# Reading the interface between a minibinder and the MthK RCK domain

The target is the N-terminal RCK domain of MthK, a calcium-gated potassium channel from Methanothermobacter thermautotrophicus: SRHVVICGWSESTLECLRELRGSEVFVLAEDENVRKKVLRSGANFVHGDPTRVSDLEKANVRGARAVIVDLESDSETIHCILGIRKIDESVRIIAEAERYENIEQLRMAGADQVIS

The starting binder has 64 residues: LWERIARGDRSITPAEADAFFAEFDDEDVLGALIALWARKHGRDTPLYQQFLRYRRRQRRLARR

Co-folded model of the target and the binder:
């Protein structure tokens, strides 16, 4: 497959999209105000809760080239990672930690790379 | 190895960084990872500059 899933949205994800031009990108987020920003960037928008497995499945995380998790709290990020791992044990997960103290927890939940 | 690189560990050599980059087997995903990292840590950092050198070299090889 050639697709990437991004859970969440921020100005950092715009930089990611430039690097991912060869991929079909799906952005999963709850905030409908993000939808316009996502569509202007050339990515697909999926409305949903990244901490819910059913919404992660709707966003097609199985077999993705990578899933990037950029959520507002480490608690949400941990839940999202755990949900992804229920769907796909091996997909690459790149996640941002808000607090450096939580890096190990994100890795134990299943993240392959954690940025702090 | 990522944790050491991400922290800016100065004992990490250019060769170790290149080996890490080569393990991705997906240059676009690697680029996304480094872009996210650089947004937080800066583009004037050794890791980002080494990644730019790595990418430039890989693209030259692909054109051959």
């Amino acid at each position: 497959s050639r697709h990437v899933v991004i859970c969440g949205w921020s100005e950092s994800t715009l930089e990611c999209l430039r690097e991912l031009r060869g991929s079909e990108v799906f952005v999963l987020a709850e905030d409908e105000n993000v939808r316009k920003k996502v569509l202007r960037s050339g990515a697909n928008f999926v409305h949903g809760d990244p901490t819910r497995v059913s919404d992660l499945e709707k966003a097609n995380v199985r077999g993705a080239r990578a899933v990037i998790v950029d959520l507002e709290s480490d608690s949400e990020t941990i839940h999202c990672i755990l949900g992804i791992r229920k769907i796909d044990e091996s997909v690459r997960i790149i996640a941002e930690a808000e607090r450096y103290e939580n890096i190990e927890q994100l890795r134990m939940a299943g993240a392959d790379q954690v940025i702090s | 190895l990522w944790e050491r690189i991400a922290r800016g560990d100065r004992s990490i050599t250019p060769a170790e960084a290149d080996a890490f980059f080569a393990e991705f087997d997906d240059e676009d995903v690697l680029g996304a990872l480094i872009a996210l990292w650089a947004r937080k840590h800066g583009r004037d950092t050794p890791l980002y500059q080494q990644f730019l050198r790595y990418r430039r070299r890989q693209r030259r090889l692909a054109r051959r």

The target site has a hydrophobic center, including Cys16, Leu20, Ile94 and Ile115, bordered by acidic Glu15, Glu19 and Glu96 and basic Arg65, Arg92 and Arg107. The binder lays helix 3 across this center, while its other helices reach the edges. All structures and binding effects described here are predicted by computation, not measured.

## 1. Positions 3 and 37

What happens if we change glutamate 3 to tryptophan and tryptophan 37 to methionine? Predicted affinity hardly moves, so the start remains our working design. In helix 1, position 3 trades a salt bridge with target Arg107 for hydrophobic contact with Ile103. In helix 3, Met37 settles against target Ile115. Gains and losses may cancel.

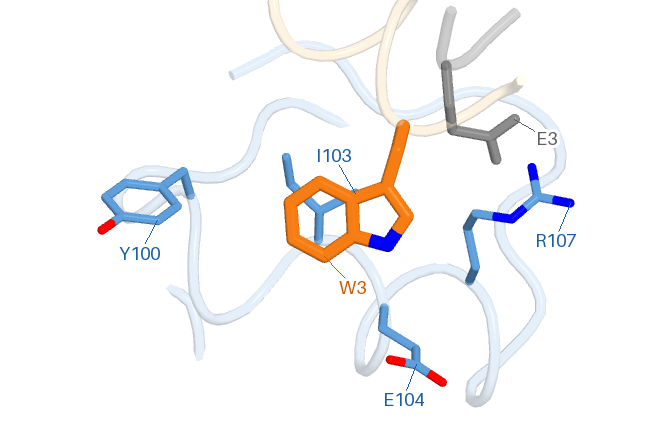
Glutamate 3 to tryptophan near target Ile103 and Arg107, with the old side chain gray, the new orange and target residues blue. These views use one predicted model apiece and draw its polar contacts as dashes; the discussion ignores those that don't recur across predictions.

## 2. Positions 3, 28 and 43

How about glutamate 3 to tyrosine, aspartate 28 to leucine and arginine 43 to lysine? The set is computed to be neutral and is not kept. Tyr3 hydrogen-bonds to target Glu104 and Leu28 meets target Leu20, but both positions surrender salt bridges. The loop residue Lys43, still positive, preserves the bridge to target Glu15.

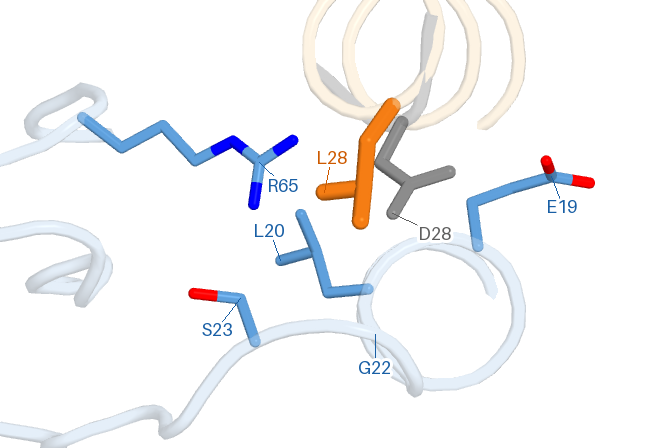
Aspartate 28 to leucine, beside target Leu20, Ser23 and Arg65.

## 3. Positions 28 and 43

And if aspartate 28 to leucine comes with arginine 43 to asparagine? This design is far less likely to bind, by the model. The salt bridges to target Arg65 and Glu15 from these positions both vanish. The previous design also carries Leu28, so losing the charge at 43 may matter in this background, although position 3 differs too.

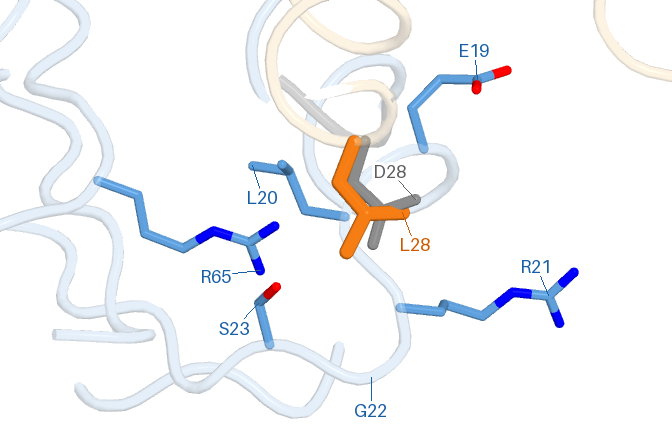
Aspartate 28 to leucine, with target Glu19, Leu20 and Arg65.

## 4. Positions 3 and 24

What follows from glutamate 3 to arginine and phenylalanine 24 to glutamine? Predicted affinity decreases. Arg3 faces target Arg107 with a like charge. In helix 2, Gln24 hydrogen-bonds to target Arg92 but lacks the ring that covers Arg92 and Gln113. Either substitution could be responsible.

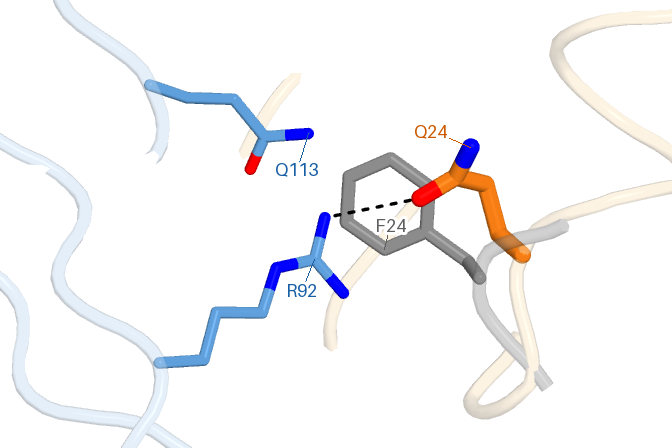
Phenylalanine 24 to glutamine, beside target Arg92 and Gln113.

## 5. Positions 2 and 40

Where do tryptophan 2 to arginine and lysine 40 to arginine take us? Predicted affinity increases, and this becomes the working design. Lys40 pairs with target Glu96, whereas Arg40 reaches Glu98, Ile115 and the Ala97 backbone, plausibly helped by its broad guanidinium group. Position 2 leaves target Gln113 and Val114 for a backbone hydrogen bond to Arg107, despite the like charge. Neither substitution can take sole credit.

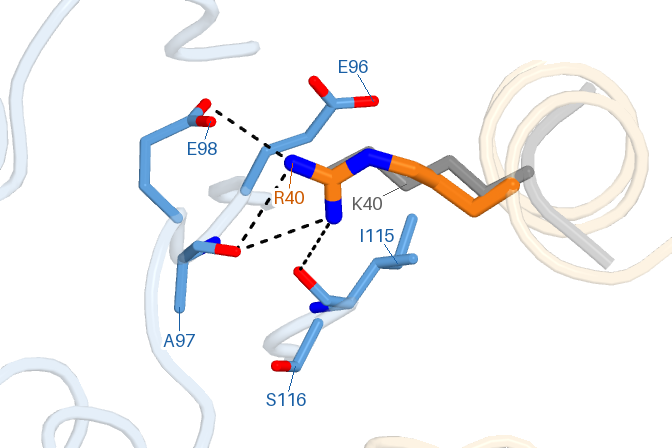
Lysine 40 to arginine, among target Glu96, Ala97, Glu98 and Ile115.

## 6. Positions 32, 33 and 39

How does helix 3 respond to alanine 32 to tyrosine, leucine 33 to lysine and arginine 39 to tyrosine? The combination is computed to be strongly unfavorable. The binder cannot be placed reliably, so its new contacts are unknown. In the working design, Ala32 fits against target Cys16 and Leu20, and Leu33 against Ile94 and Ile115. Bulk and charge probably suit this hydrophobic center poorly.

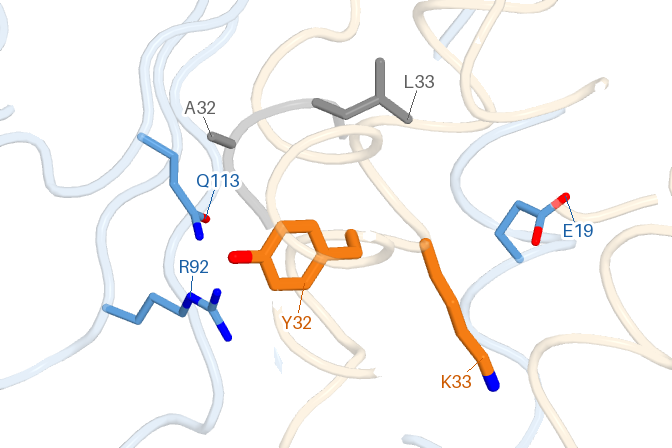
Alanine 32 to tyrosine and leucine 33 to lysine, with the old binder overlaid on the new pose near target Glu19, Arg92 and Gln113.

## 7. Positions 26, 31 and 39

What of aspartate 26 to tyrosine, glycine 31 to tyrosine and arginine 39 to lysine? Predicted affinity stays level, and the working design stands. The rings at 26 and 31 rest on target Arg65 and Glu19, respectively. That added surface may offset the loss of Asp26's salt bridge and of Arg39's hydrogen bond to target Ser12.

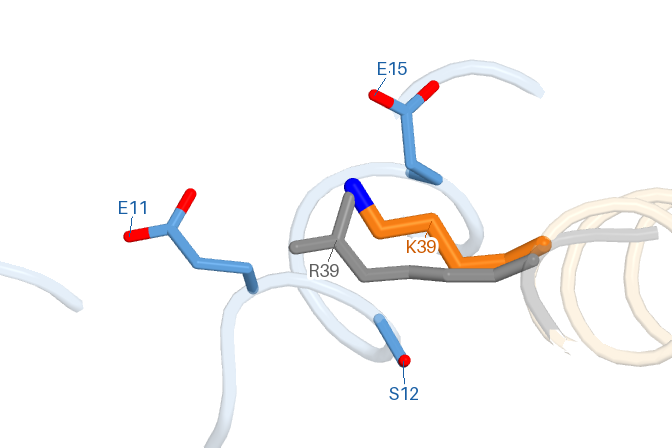
Arginine 39 to lysine, near target Glu11, Ser12 and Glu15.

## 8. Positions 36 and 39

What do you expect from leucine 36 to alanine and arginine 39 to asparagine? Predicted affinity decreases sharply. Leu36 spans target Ser12, Cys16 and Ile115, which alanine's methyl group scarcely reaches. Asn39 still touches target Ser12 but loses the hydrogen bond. An underfilled center is a likely cause, though the substitutions are not separated.

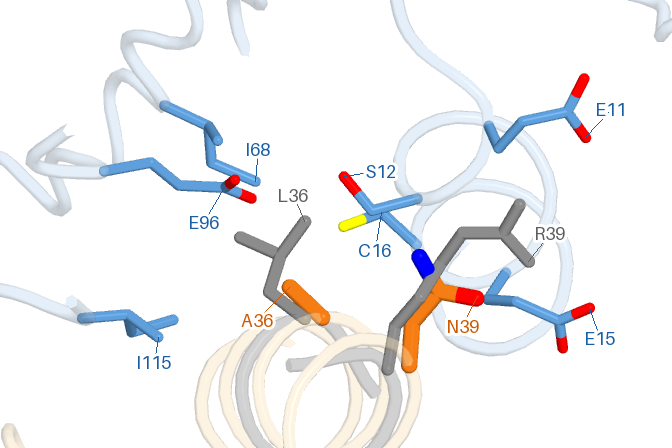
Leucine 36 to alanine and arginine 39 to asparagine, facing target Ser12, Cys16 and Ile115.

## 9. Positions 24, 35 and 37

How do phenylalanine 24 to glutamate, alanine 35 to asparagine and tryptophan 37 to tyrosine fare? By the model, binding becomes much less likely. Glu24 forms a salt bridge with target Arg92, Asn35 shifts from target Glu15 to a hydrogen bond with Glu19, and Tyr37 stays on target Ile115. As in design 4, polar contacts may be poor payment for Phe24's ring.

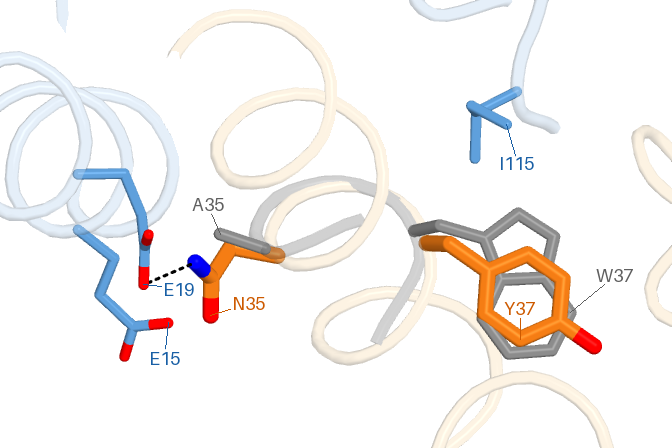
Alanine 35 to asparagine and tryptophan 37 to tyrosine, with target Glu15, Glu19 and Ile115.

## 10. Positions 2 and 37

What if tryptophan 37 to tyrosine accompanies arginine 2 to lysine instead? Predicted affinity increases slightly, and both enter the working design. Lys2 keeps the backbone hydrogen bond to target Arg107 without crowding its charge, which may ease repulsion. Tyr37 maintains contact with target Ile115, so design 9's drop more likely stems from position 24 or 35.

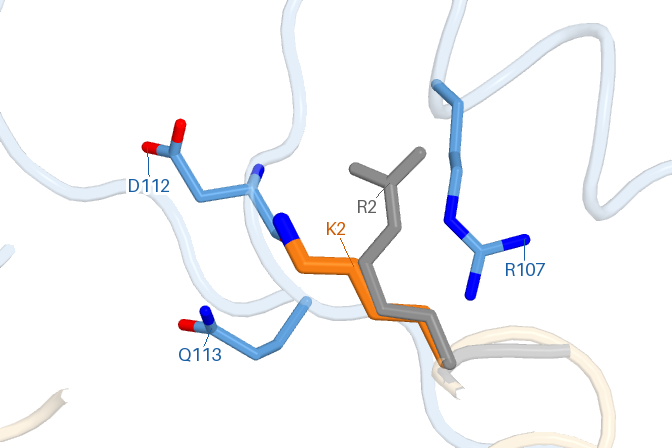
Arginine 2 to lysine, near target Arg107, Asp112 and Gln113.

## 11. Positions 5, 7 and 40

What comes of isoleucine 5 to valine, arginine 7 to alanine and arginine 40 to lysine? Modelled binding is about the same, and none is kept. Position 5 still only grazes target Ile115, and Ala7 still meets target Tyr100. Lys40 stays nestled in place but loses the salt bridges to target Glu96 and Glu98. The contacts do not explain why this costs so little.

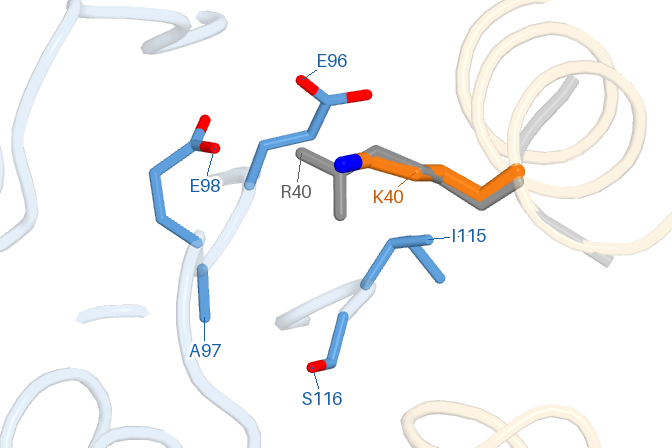
Arginine 40 to lysine, among target Glu96, Glu98 and Ser116.

## 12. Positions 5 and 40

And isoleucine 5 to valine with arginine 40 to lysine, leaving Arg7 alone? Again predicted affinity holds steady, as does the working design. Val5 remains peripheral, while Lys40 now bridges to target Glu96. Either positive side chain appears to serve this acidic patch.

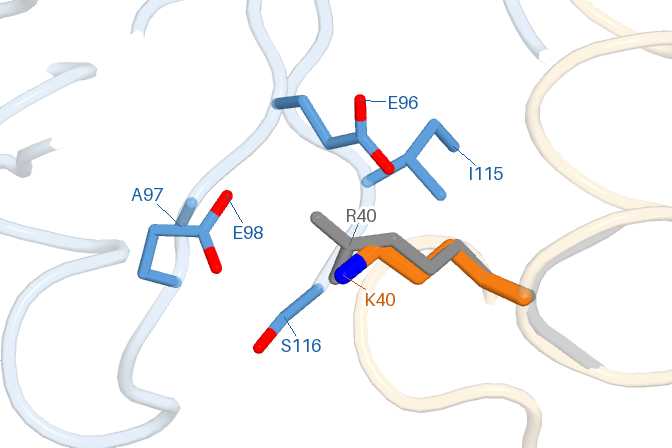
Arginine 40 to lysine, beside target Glu96, Ala97 and Ile115.

## 13. Positions 6 and 43

What do alanine 6 to leucine and arginine 43 to asparagine do? They are computed to be neutral and are left behind. Position 6 shifts from target Ile103 to Gln113, Val114 and Ile115, retaining its backbone hydrogen bond with Ser116. Asn43 makes no lasting contact, but here Arg43 only brushes target Glu15, so there may be less to lose than in design 3.

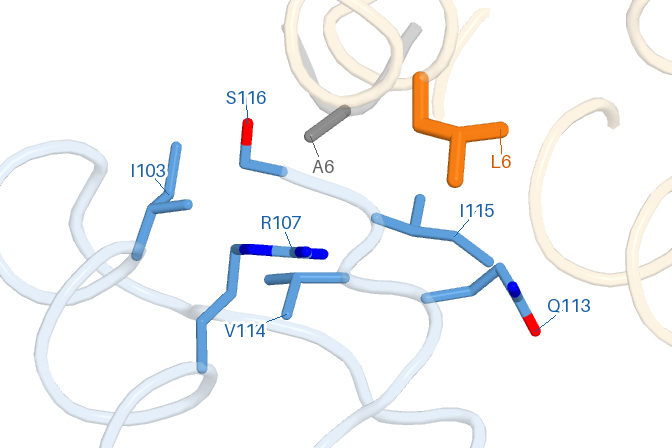
Alanine 6 to leucine, with target Ile103, Val114 and Ser116.

## 14. Positions 3 and 23

How would you rank glutamate 3 to aspartate with glutamate 23 to glutamine? The model finds binding about equally likely, so neither carries forward. Asp3 gains a salt bridge with target Arg107 but also approaches negative Glu104, perhaps balancing attraction with repulsion. Gln23 adds a backbone hydrogen bond to target Arg92.

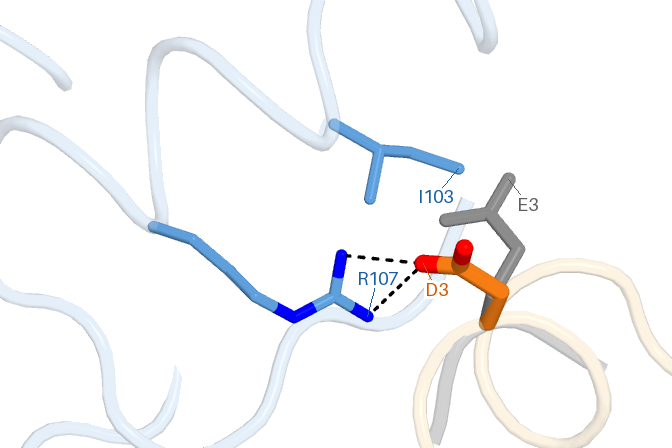
Glutamate 3 to aspartate, near target Ile103 and Arg107.

## 15. Positions 25, 40 and 47

What about aspartate 25 to glycine, arginine 40 to lysine and leucine 47 to phenylalanine? The set is computed to be slightly favorable and joins the working design. Lys40 keeps the bridge to target Glu96 but releases Glu98 and Ala97. Positions 25, in a loop, and 47, in helix 4, make no stable target contact before or after. Glycine's flexibility might help neighboring Phe24 form its new backbone hydrogen bond to target Arg92, but the cause is uncertain.

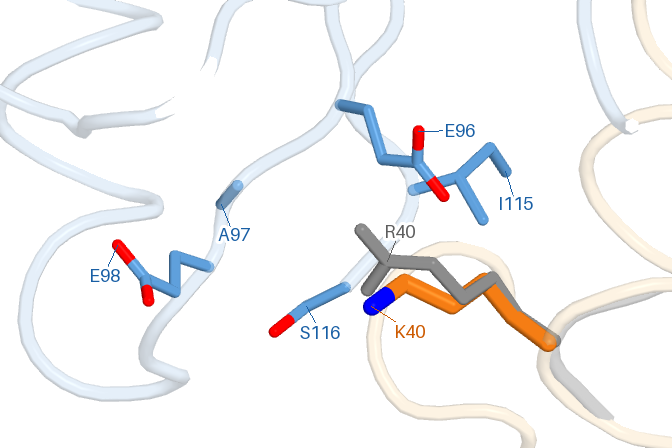
Arginine 40 to lysine, facing target Glu96, Glu98 and Ile115.

## 16. Positions 7, 28 and 33

Where do arginine 7 to valine, aspartate 28 to tyrosine and leucine 33 to methionine lead? Predicted affinity is essentially unchanged, and the working design stays. Met33 covers target Ile94, Gln113 and Ile115 as leucine does, suggesting that another flexible hydrophobic residue fits. Tyr28 gives up the salt bridge with target Arg65, and position 7 remains marginal.

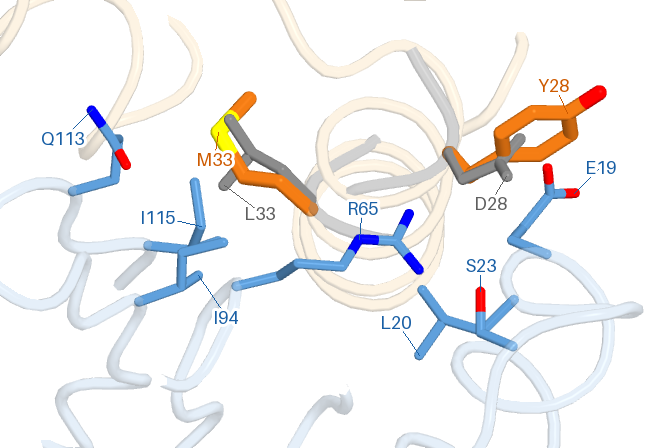
Leucine 33 to methionine and aspartate 28 to tyrosine, with target Arg65, Ile94 and Ile115.

## 17. Positions 2 and 29

What results from lysine 2 to arginine and valine 29 to isoleucine? Computed binding barely shifts, and neither is adopted. Ile29, one carbon larger, lies against target Arg65 and Ala66 just as valine does. Position 2 exchanges a hydrogen bond to the target's Asp112 backbone for contact with like-charged Arg107.

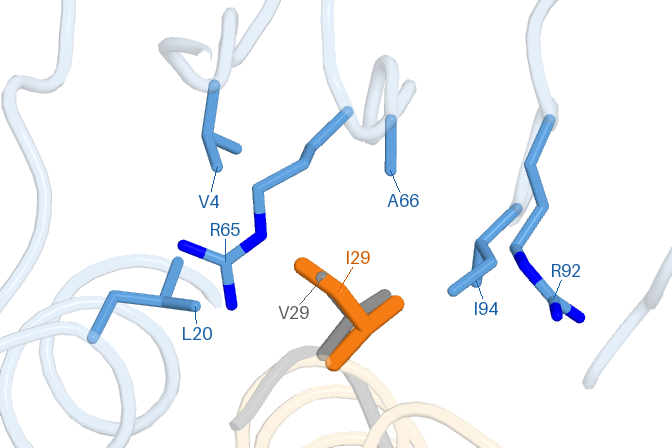
Valine 29 to isoleucine, beside target Arg65 and Ala66.

## What this target wants

The best design overall is design 15, with predicted affinity far above the start: LKERIARGDRSITPAEADAFFAEFGDEDVLGALIALYARKHGRDTPFYQQFLRYRRRQRRLARR

Its net substitutions are tryptophan 2 to lysine, aspartate 25 to glycine, tryptophan 37 to tyrosine and leucine 47 to phenylalanine, and its interface is modelled with confidence.

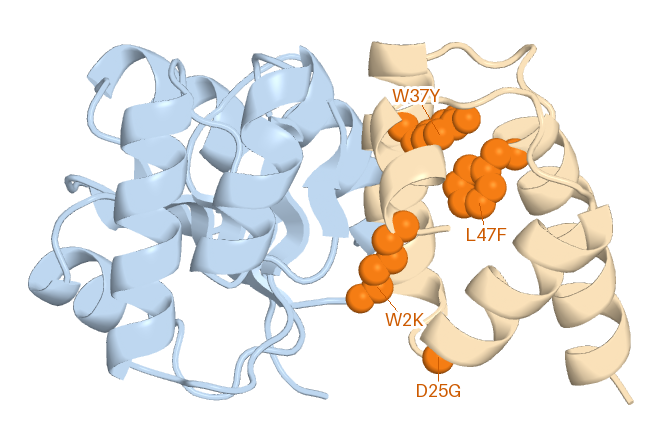
The final complex, with the target pale blue, the binder pale orange and side chains that differ from the start as orange spheres.

The predictions favor a hydrophobic face on binder helix 3: valine or isoleucine at 29, small Ala32, leucine or methionine at 33, and full-sized Leu36. Beside it, they favor Phe24 over target Arg92 and Gln113, and lysine or arginine at 40 facing target Glu96. Lys2 and Tyr37 belong to the preferred combination, though neither is tested alone. Binder Asp26 and Asp28 complement target Arg65, yet each can be replaced in some combinations.

The changes to avoid, judging from combined substitutions with lower predicted affinity, are bulk at 32, charge at 33, a shortened side chain at 36, polar replacements at 24 or 35, and losing the salt bridges from 28 and 43 together.